Engineer: Which surface of the target does the binder cover?

Analyst: A patch of beta strands with neighbouring loops and a stretch of helix, on the YDG domain of Arabidopsis thaliana SUVH9, a member of the histone-lysine N-methyltransferase family. All structures and binding outcomes here are computed rather than measured.

Engineer: The target sequence is: GSIPGVQVGDIFFFRFELCVMGLHGHPQSGIDFLTGSLSSNGEPIATSVIVSGGYEDDDDQGDVIMYTGQGGQDRLGRQAEHQRLEGGNLAMERSMYYGIEVRVIRGLKYENEVSSRVYVYDGLFRIVDSWFDVGKSGFGVFKYRLER

The binder is a nanobody, numbered sequentially along its chain, and it starts as: AVQLQASGGGFVQPGGSLRLSCAASGFTFRFGNMNWFRQAPGKEREFVSEINGRGGSTYYADSVKGRFTISRDNSKNTVYLQMNSLRAEDTATYYCAKLIGSRFLSNTIEYWGQGTQVTVSS

Backbone model:
């Protein structure tokens, strides 16, 4: 859900600010979720995602996001195993099934001099579809379609 | 909700051909991996064929390779299984499925259609 005192378009310069504000509590992962022990039905529930890059091509206003799940990469960032439907990936699937909105925070690389990011809160999105996308490597990744 | 409806089964002589269809709705079809499985009486359900999203790569069980062809028509939200050179051991109920994950992973979410009966008998 939304966070009191935080509005769409608010800018944050550090990931820890997201945690303090309650926007995204996981210090490292792009998917923040309640574990099964913290959810009302014992299932993991995604609450926010950090999206790198930008908006999807087919929606110039950023109302649609194709989000890629986590896992299965080697040390060089190459997909070397199938992603598994566990942890954050399962949490995204469960939030989709139950119609639970997720907060979207966009990580934007700011110009030039430092590899630092700014983070922009972009509001609540619903996960409306998911699939397992197998690339030319033969290994699959989970994909989630999010719509404002 | 995901809905899958298989059709096109029937009786056929050994060596004959059938084409199965599976109409899909309730998800973004062009991205989805689509699968055919079959189950003979008294046996466990087994993998037959898979086609990746966007008209991608196809995969076949060894027992059907070279005889069966999976295809899809994204404009009709339909996946097909062309079955040629049918044998008695191909007799089974055939199911189409959407898998979120891999058939090799235990933690995969599975959406199943109703089956269509294929009977190969002289």
């Amino acid at each position: 859900g939304s966070i009191p005192g935080v509005q769409v378009g608010d800018i944050f310069f550090f990931r820890f600010e997201l945690c303090v504000m309650g926007l995204h509590g996981h210090p490292q992962s792009g998917i923040d979720f309640l574990t099964g022990s913290l959810s009302s039905n014992g299932e993991p529930i995604a609450t926010s995602v950090i999206v790198s890059g930008g908006y999807e091509d087919d929606d110039d206003q950023g109302d649609v996001i194709m989000y890629t799940g986590q896992g299965g990469q080697d040390r060089l960032g190459r997909q070397a195993e199938h992603q598994r439907l566990e942890g954050g990936n399962l949490a995204m699937e469960r939030s989709m099934y139950y119609g639970i909105e997720v907060r979207v925070i966009r990580g934007l690389k700011y110009e030039n001099e430092v590899s630092s990011r700014v983070y922009v809160y972009d509001g609540l999105f619903r996960i409306v579809d998911s699939w397992f996308d197998v690339g030319k490597s033969g290994f699959g990744v989970f994909k989630y379609r999010l719509e404002r | 909700a995901v809905q899958l409806q298989a059709s096109g089964g029937g009786f056929v002589q050994p060596g004959g051909s059938l084409r199965l269809s599976c109409a899909a709705s309730g998800f973004t079809f062009r991205f989805g991996n689509m699968n055919w499985f079959r189950q003979a009486p008294g046996k466990e359900r087994e993998f037959v064929s898979e086609i990746n999203g966007r008209g991608g790569s196809t995969y076949y069980a060894d027992s059907v390779k070279g005889r069966f062809t999976i295809s899809r028509d994204n404009s009709k939200n339909t996946v097909y299984l062309q079955m040629n050179s049918l044998r008695a051991e191909d007799t089974a109920t055939y199911y189409c499925a959407k898998l979120i994950g891999s058939r090799f992973l235990s933690n995969t979410i599975e959406y199943w259609g109703q089956g269509t009966q294929v009977t190969v008998s002289s």

Each round is compared with the template, the best design so far. The first substitution is I100V, in CDR3. Is it an upgrade?

Analyst: The starting design has no reliable placement, so I100 has no contacts to describe. Yes, a large predicted upgrade, and it becomes the template. V100 rests against the target's S130, W131 and F142. Valine keeps isoleucine's branched, hydrophobic character with one carbon less, which probably fits this spot better.

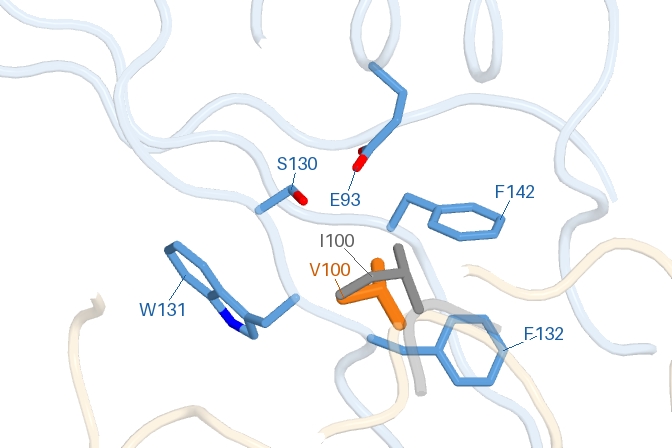
I100V, with the old side chain gray, the new one orange, and target residues including S130, W131 and F142 blue. Throughout, dashed lines are the polar contacts of just the one model drawn; the text follows the consensus of the predictions, so the two can differ.

Engineer: Which direction does affinity move with N107M, also in CDR3?

Analyst: N107 lies against the target's loop residue L85. Predicted affinity moves sharply downward, so N107 stays. With methionine the binder has no dependable position, which leaves no contacts to explain the loss.

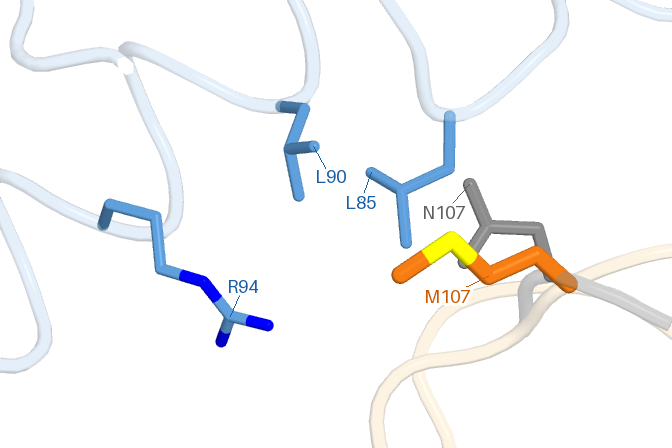
N107M beside target residues L85, L90 and R94.

Engineer: Is the N52Q version a better binder than the template?

Analyst: N52, in CDR2, touches the target's V134. Yes, it is predicted to be the better binder, and Q52 carries forward. Glutamine still meets V134, while the binder's R54 gains contact with the target's G135. A longer side chain may let CDR2 settle more comfortably along the strand.

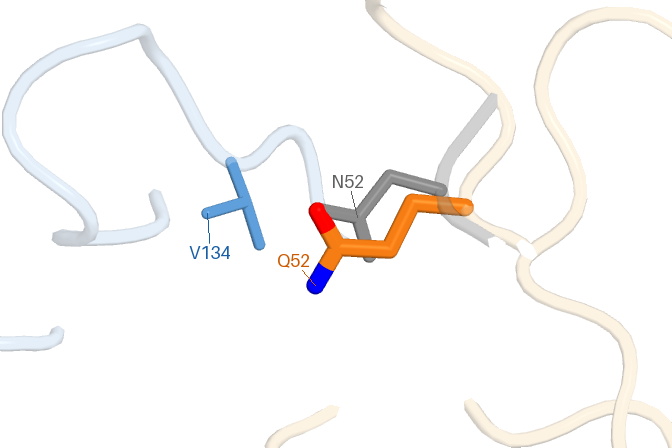
N52Q next to the target's V134.

Engineer: What is your best estimate for N107D: does it strengthen, weaken or preserve binding?

Analyst: In this template, N107 touches the target's L85 and hydrogen-bonds to its backbone. The substitution weakens binding greatly, by this estimate, and is dropped. The binder can no longer be placed with confidence. Aspartate has nearly asparagine's shape but adds a charge and lacks its side-chain hydrogen-bond donor; whether either difference is responsible is unclear.

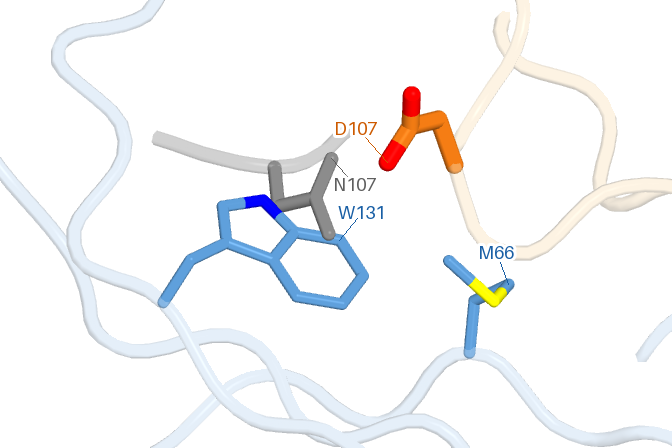
N107D, with the old binder laid onto the new pose and target residues M66 and W131 drawn.

Engineer: Is G32N, in CDR1, an upgrade?

Analyst: G32 has no consistent contact with the target. No, more of a sidegrade in the prediction, so the template stands. N32 reaches the target's W131 and the binder's F31 meets the target's M66, but the binder's R54 stops resting against target residues D133 and G135. The gains in CDR1 may be offset in CDR2.

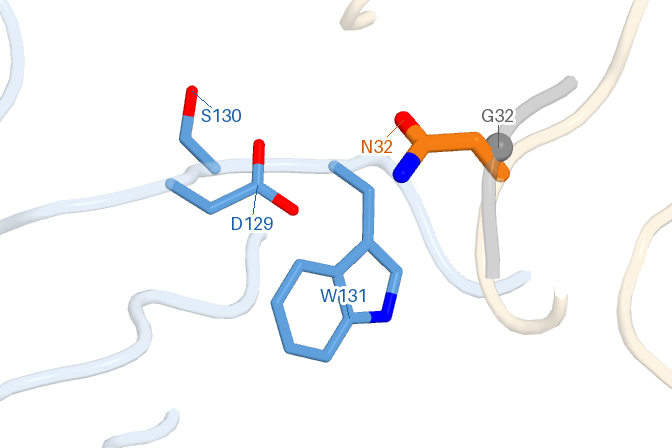
G32N with target residues D129, S130 and W131.

Engineer: Where does affinity go with F31Y+N107D+T108F?

Analyst: F31 leans on the target's W131, N107 holds the target's L85, and T108, in CDR3, has no steady partner. Predicted affinity stays about level, and the set is not kept. Y31 spans the target's M66 and W131. D107 keeps the backbone bond to L85 and forms a salt bridge with the target's R84, while F108 only grazes L85. The binder's Y111 gains the target's E93 and Y97, but CDR2 loses contact along target residues D133 to G135. N107D thus seems tolerable in this company, though neither partner can be singled out as the reason.

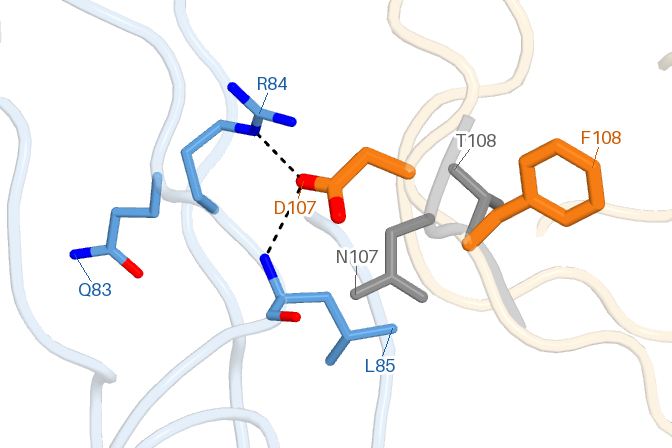
N107D+T108F near target residues Q83, R84 and L85.

Engineer: Does V100I, restoring the isoleucine, make a better binder than the template?

Analyst: V100 sits against the target's S130, W131 and F142. No, it is a far poorer binder as modelled, and valine stays. Isoleucine touches the same residues and adds the target's E93, yet the binder's N107 no longer nestles against the target's L85. The extra carbon may displace CDR3, so added contacts need not mean a better fit.

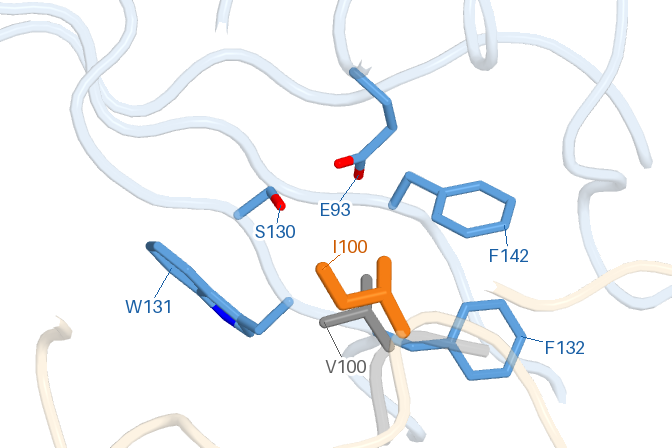
V100I among target residues E93, S130, W131, F132 and F142.

Engineer: Would you expect Q52Y to strengthen, weaken or preserve binding?

Analyst: Q52 contacts the target's V134. Binding is roughly preserved, by this estimate, and the template keeps glutamine. Tyrosine covers the same valine. Both reach farther than the original asparagine, suggesting that reach helps here while a ring adds little.

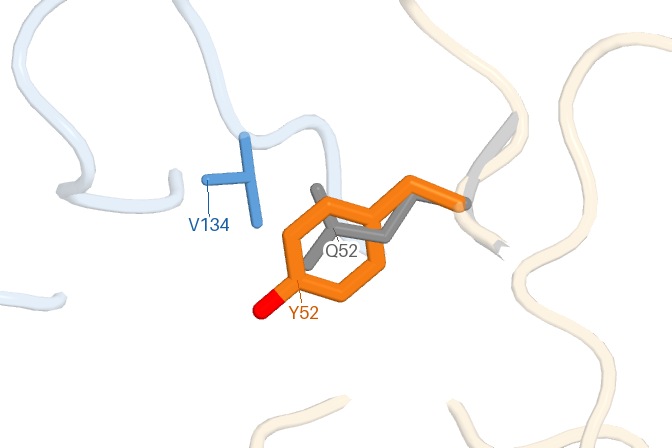
Q52Y beside the target's V134.

Engineer: Is F31Y+L99V+N107D an upgrade?

Analyst: F31 and N107 meet the target's W131 and L85 respectively, while L99, in CDR3, makes no lasting contact. No, a large predicted downgrade, and the set is discarded. No trustworthy binding position emerges, so contacts cannot explain it. This set differs from the earlier triple at both 99 and 108, so L99V cannot take the blame alone.

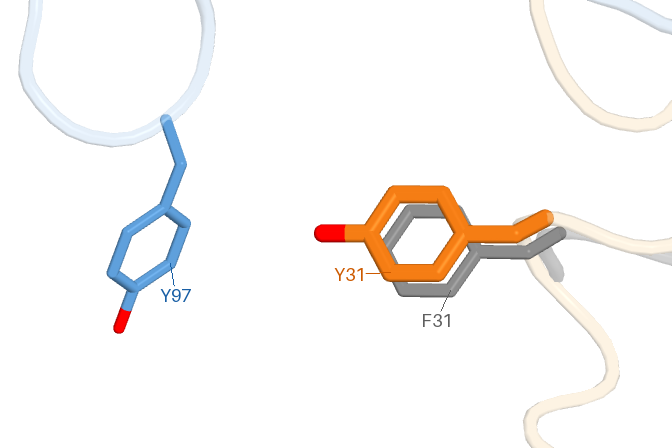
F31Y, with the old binder superimposed on the new pose and the target's Y97 drawn.

Engineer: Which way does affinity move with K98N?

Analyst: K98, at the start of CDR3, forms a salt bridge with the target's D129 and a hydrogen bond to the backbone of its S130. Computed affinity moves steeply downward, so lysine stays. The binder adopts a different pose, with N98 hydrogen-bonded to the target's Y110. Short, neutral asparagine presumably cannot replace the long, positive side chain that ties the binder to this strand.

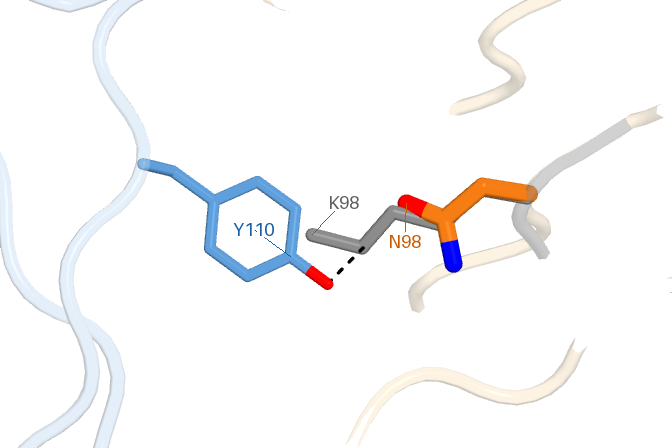
K98N, with the old binder overlaid on the new pose and the target's Y110 drawn.

Engineer: Is the R54G version a better binder?

Analyst: R54, in CDR2, lies along the target's D133 and G135 and forms a salt bridge with that aspartate. No, it is predicted to be much poorer, and arginine remains. The binder loses any well-defined placement. Glycine removes both the charge and the contact surface, and may also loosen the loop.

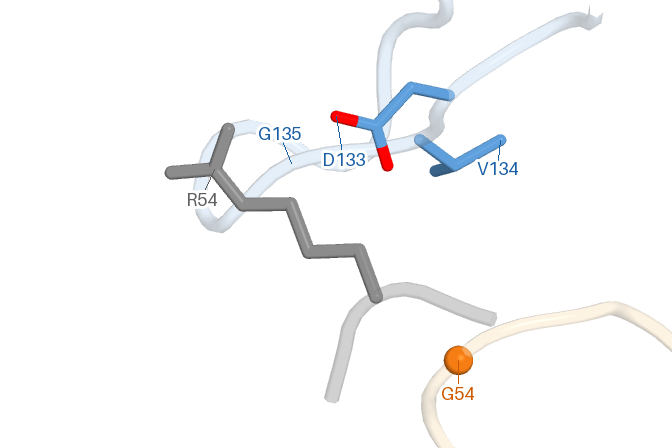
R54G with target residues D133, V134 and G135.

Engineer: What is your estimate for F31Y+G32N+N107D: stronger, weaker or unchanged?

Analyst: F31 touches the target's W131, G32 has no regular partner, and N107 bonds to the backbone of the target's L85. Stronger, by this estimate, and all three substitutions enter the template. Y31 covers the target's M66 and W131, and N32 touches W131 while hydrogen-bonding to the target's D129. D107 retains the hold on L85 and adds a salt bridge to the target's R84. Alone, G32N is neutral and N107D harmful, so the gain appears to depend on the combination. Perhaps a better-seated CDR1 helps hold the aspartate where its charge is useful.

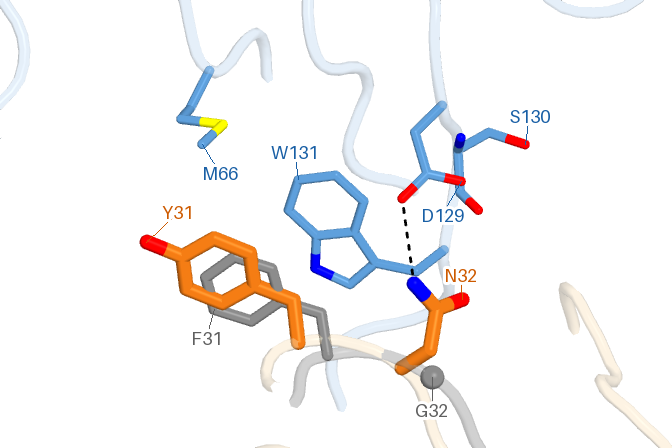
F31Y+G32N with target residues M66, D129, S130 and W131.

Engineer: On this new template, is R54G an upgrade?

Analyst: R54 still pairs with the target's D133 and touches its G135. No, a predicted downgrade, though milder than before, and it is not kept. The binder stays placed, but G54 makes no stable contact and the binder's Q52 loses the target's V134. The arginine seems to steady this part of CDR2.

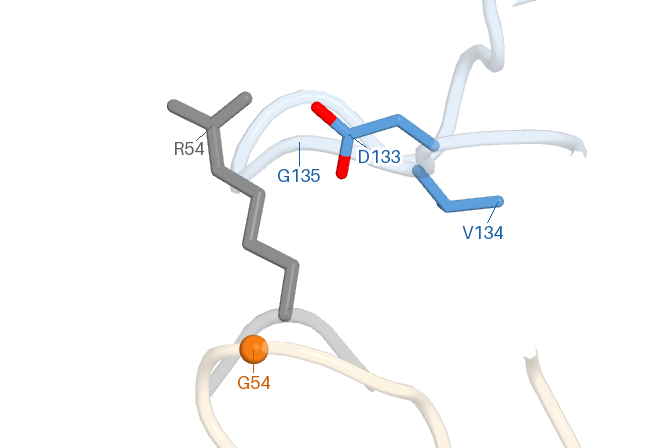
R54G near the target's D133, V134 and G135.

Engineer: Which direction does affinity take with M34L+L99V+T108F?

Analyst: M34, in CDR1, and T108 have no steady target contact, and L99 only brushes the target's F132. Predicted affinity essentially stays put, as does the template. L34 and V99 do not engage the target, and F108 skims its L85. Contacts shuffle elsewhere, with the binder's S102 trading the target's H82 for F132, for example. These positions probably contribute little directly.

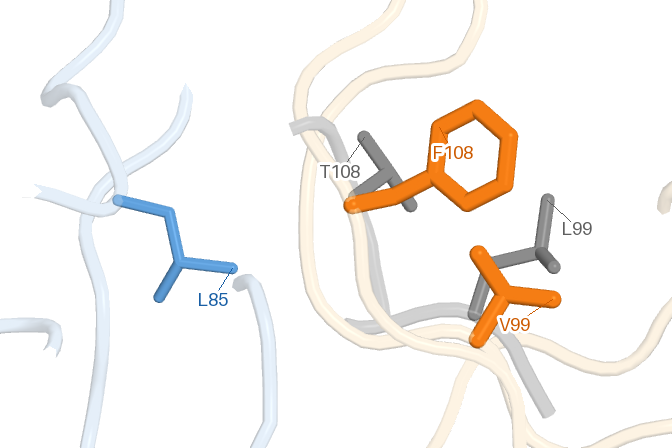
L99V+T108F with the target's L85.

Engineer: Does D107W strengthen, weaken or preserve binding?

Analyst: D107 has its salt bridge to the target's R84 and its backbone bond to the target's L85. Binding is about preserved, by this estimate, so aspartate stays. Tryptophan gives up those polar links and spreads over target residues R84, L85, F132 and F142, while some contacts elsewhere slip. Its broad ring may repay what is lost. Size alone is therefore an unlikely explanation for methionine's result on the earlier template.

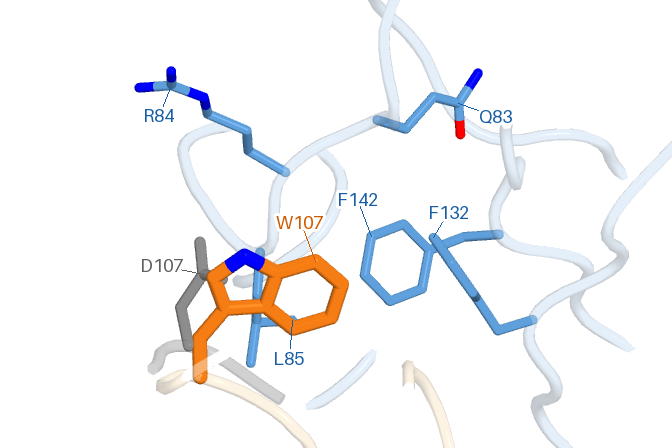
D107W among target residues including R84, L85, F132 and F142.

Engineer: Is the R54S version a better binder than the template?

Analyst: R54 runs alongside the target's D133 and G135, pairing its charge with the aspartate. No, it is predicted to be far poorer, and R54 is retained. Serine hydrogen-bonds to D133, but the salt bridge is gone, and CDR3 loses contacts with the target's H82 and R84. A small polar group apparently cannot replace arginine's reach and charge. Why the loss exceeds glycine's on this template is uncertain.

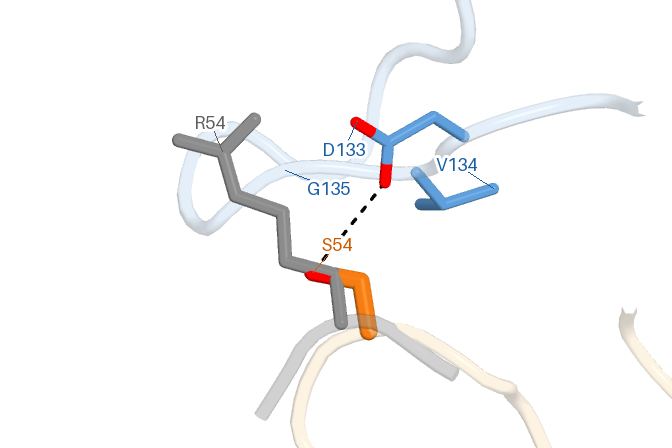
R54S beside target residues D133, V134 and G135.

Engineer: Is V100I an upgrade on the current template?

Analyst: V100 still nestles against the target's S130, W131 and F142. No, a predicted downgrade, so valine stays. Isoleucine keeps only F142 of these, the binder's N32 loses its bond to the target's D129, and the binder's D107 comes near the target's like-charged E86. Again, the extra bulk seems to disturb the fit beyond its own position.

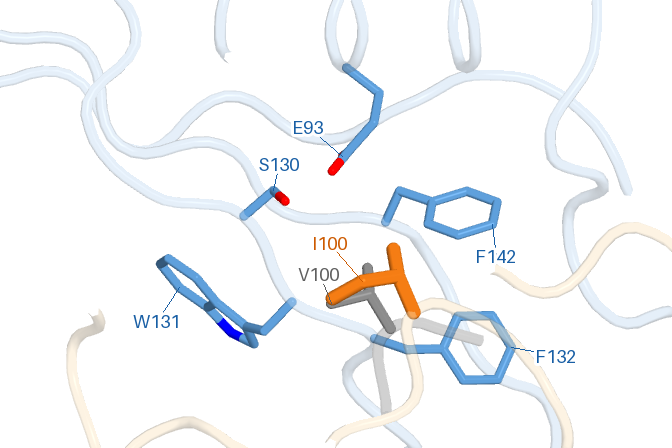
V100I with target residues E93, S130, W131, F132 and F142.

Engineer: Which design comes out best overall?

Analyst: The one carrying F31Y+G32N+N52Q+I100V+N107D. It is predicted to bind far better than the start, with moderate confidence in its interface. Its sequence is: AVQLQASGGGFVQPGGSLRLSCAASGFTFRYNNMNWFRQAPGKEREFVSEIQGRGGSTYYADSVKGRFTISRDNSKNTVYLQMNSLRAEDTATYYCAKLVGSRFLSDTIEYWGQGTQVTVSS

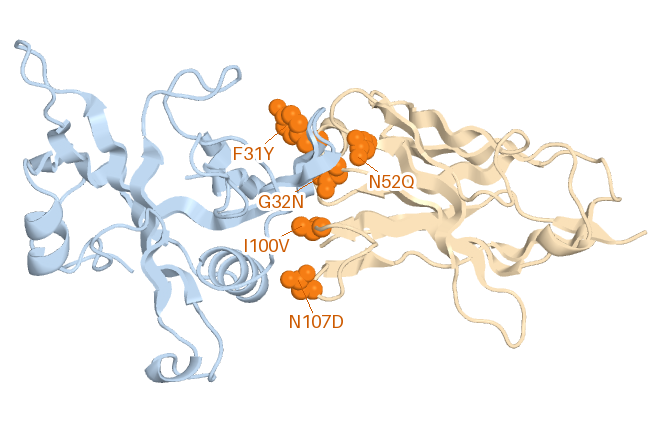
The whole final complex, with the target pale blue, the binder pale orange, and side chains that differ from the start as orange spheres.

Engineer: What does this target want from a binder?

Analyst: The predictions favor a binder that follows the target strand from D129 to G135, with a long, positive side chain at each aspartate: the binder's K98 for D129 and its R54 for D133. Between them they favor a compact valine at binder position 100, against the target's W131 and F142. Position 52 does best with more reach than asparagine, with glutamine and tyrosine serving about equally against the target's V134.

They also favor the binder's Y31, N32 and D107 as a set, supplying a ring for the target's M66 and W131, a hydrogen bond for its D129, and a negative charge for its R84. In that setting, tryptophan does about as well at 107. The binder's T28, R30, N33, S102, L105 and I109 make modelled contacts too, but their preferences are untested.

The changes to avoid, by these predictions, are isoleucine at 100, short neutral replacements for K98 or R54, and methionine or aspartate introduced alone at 107.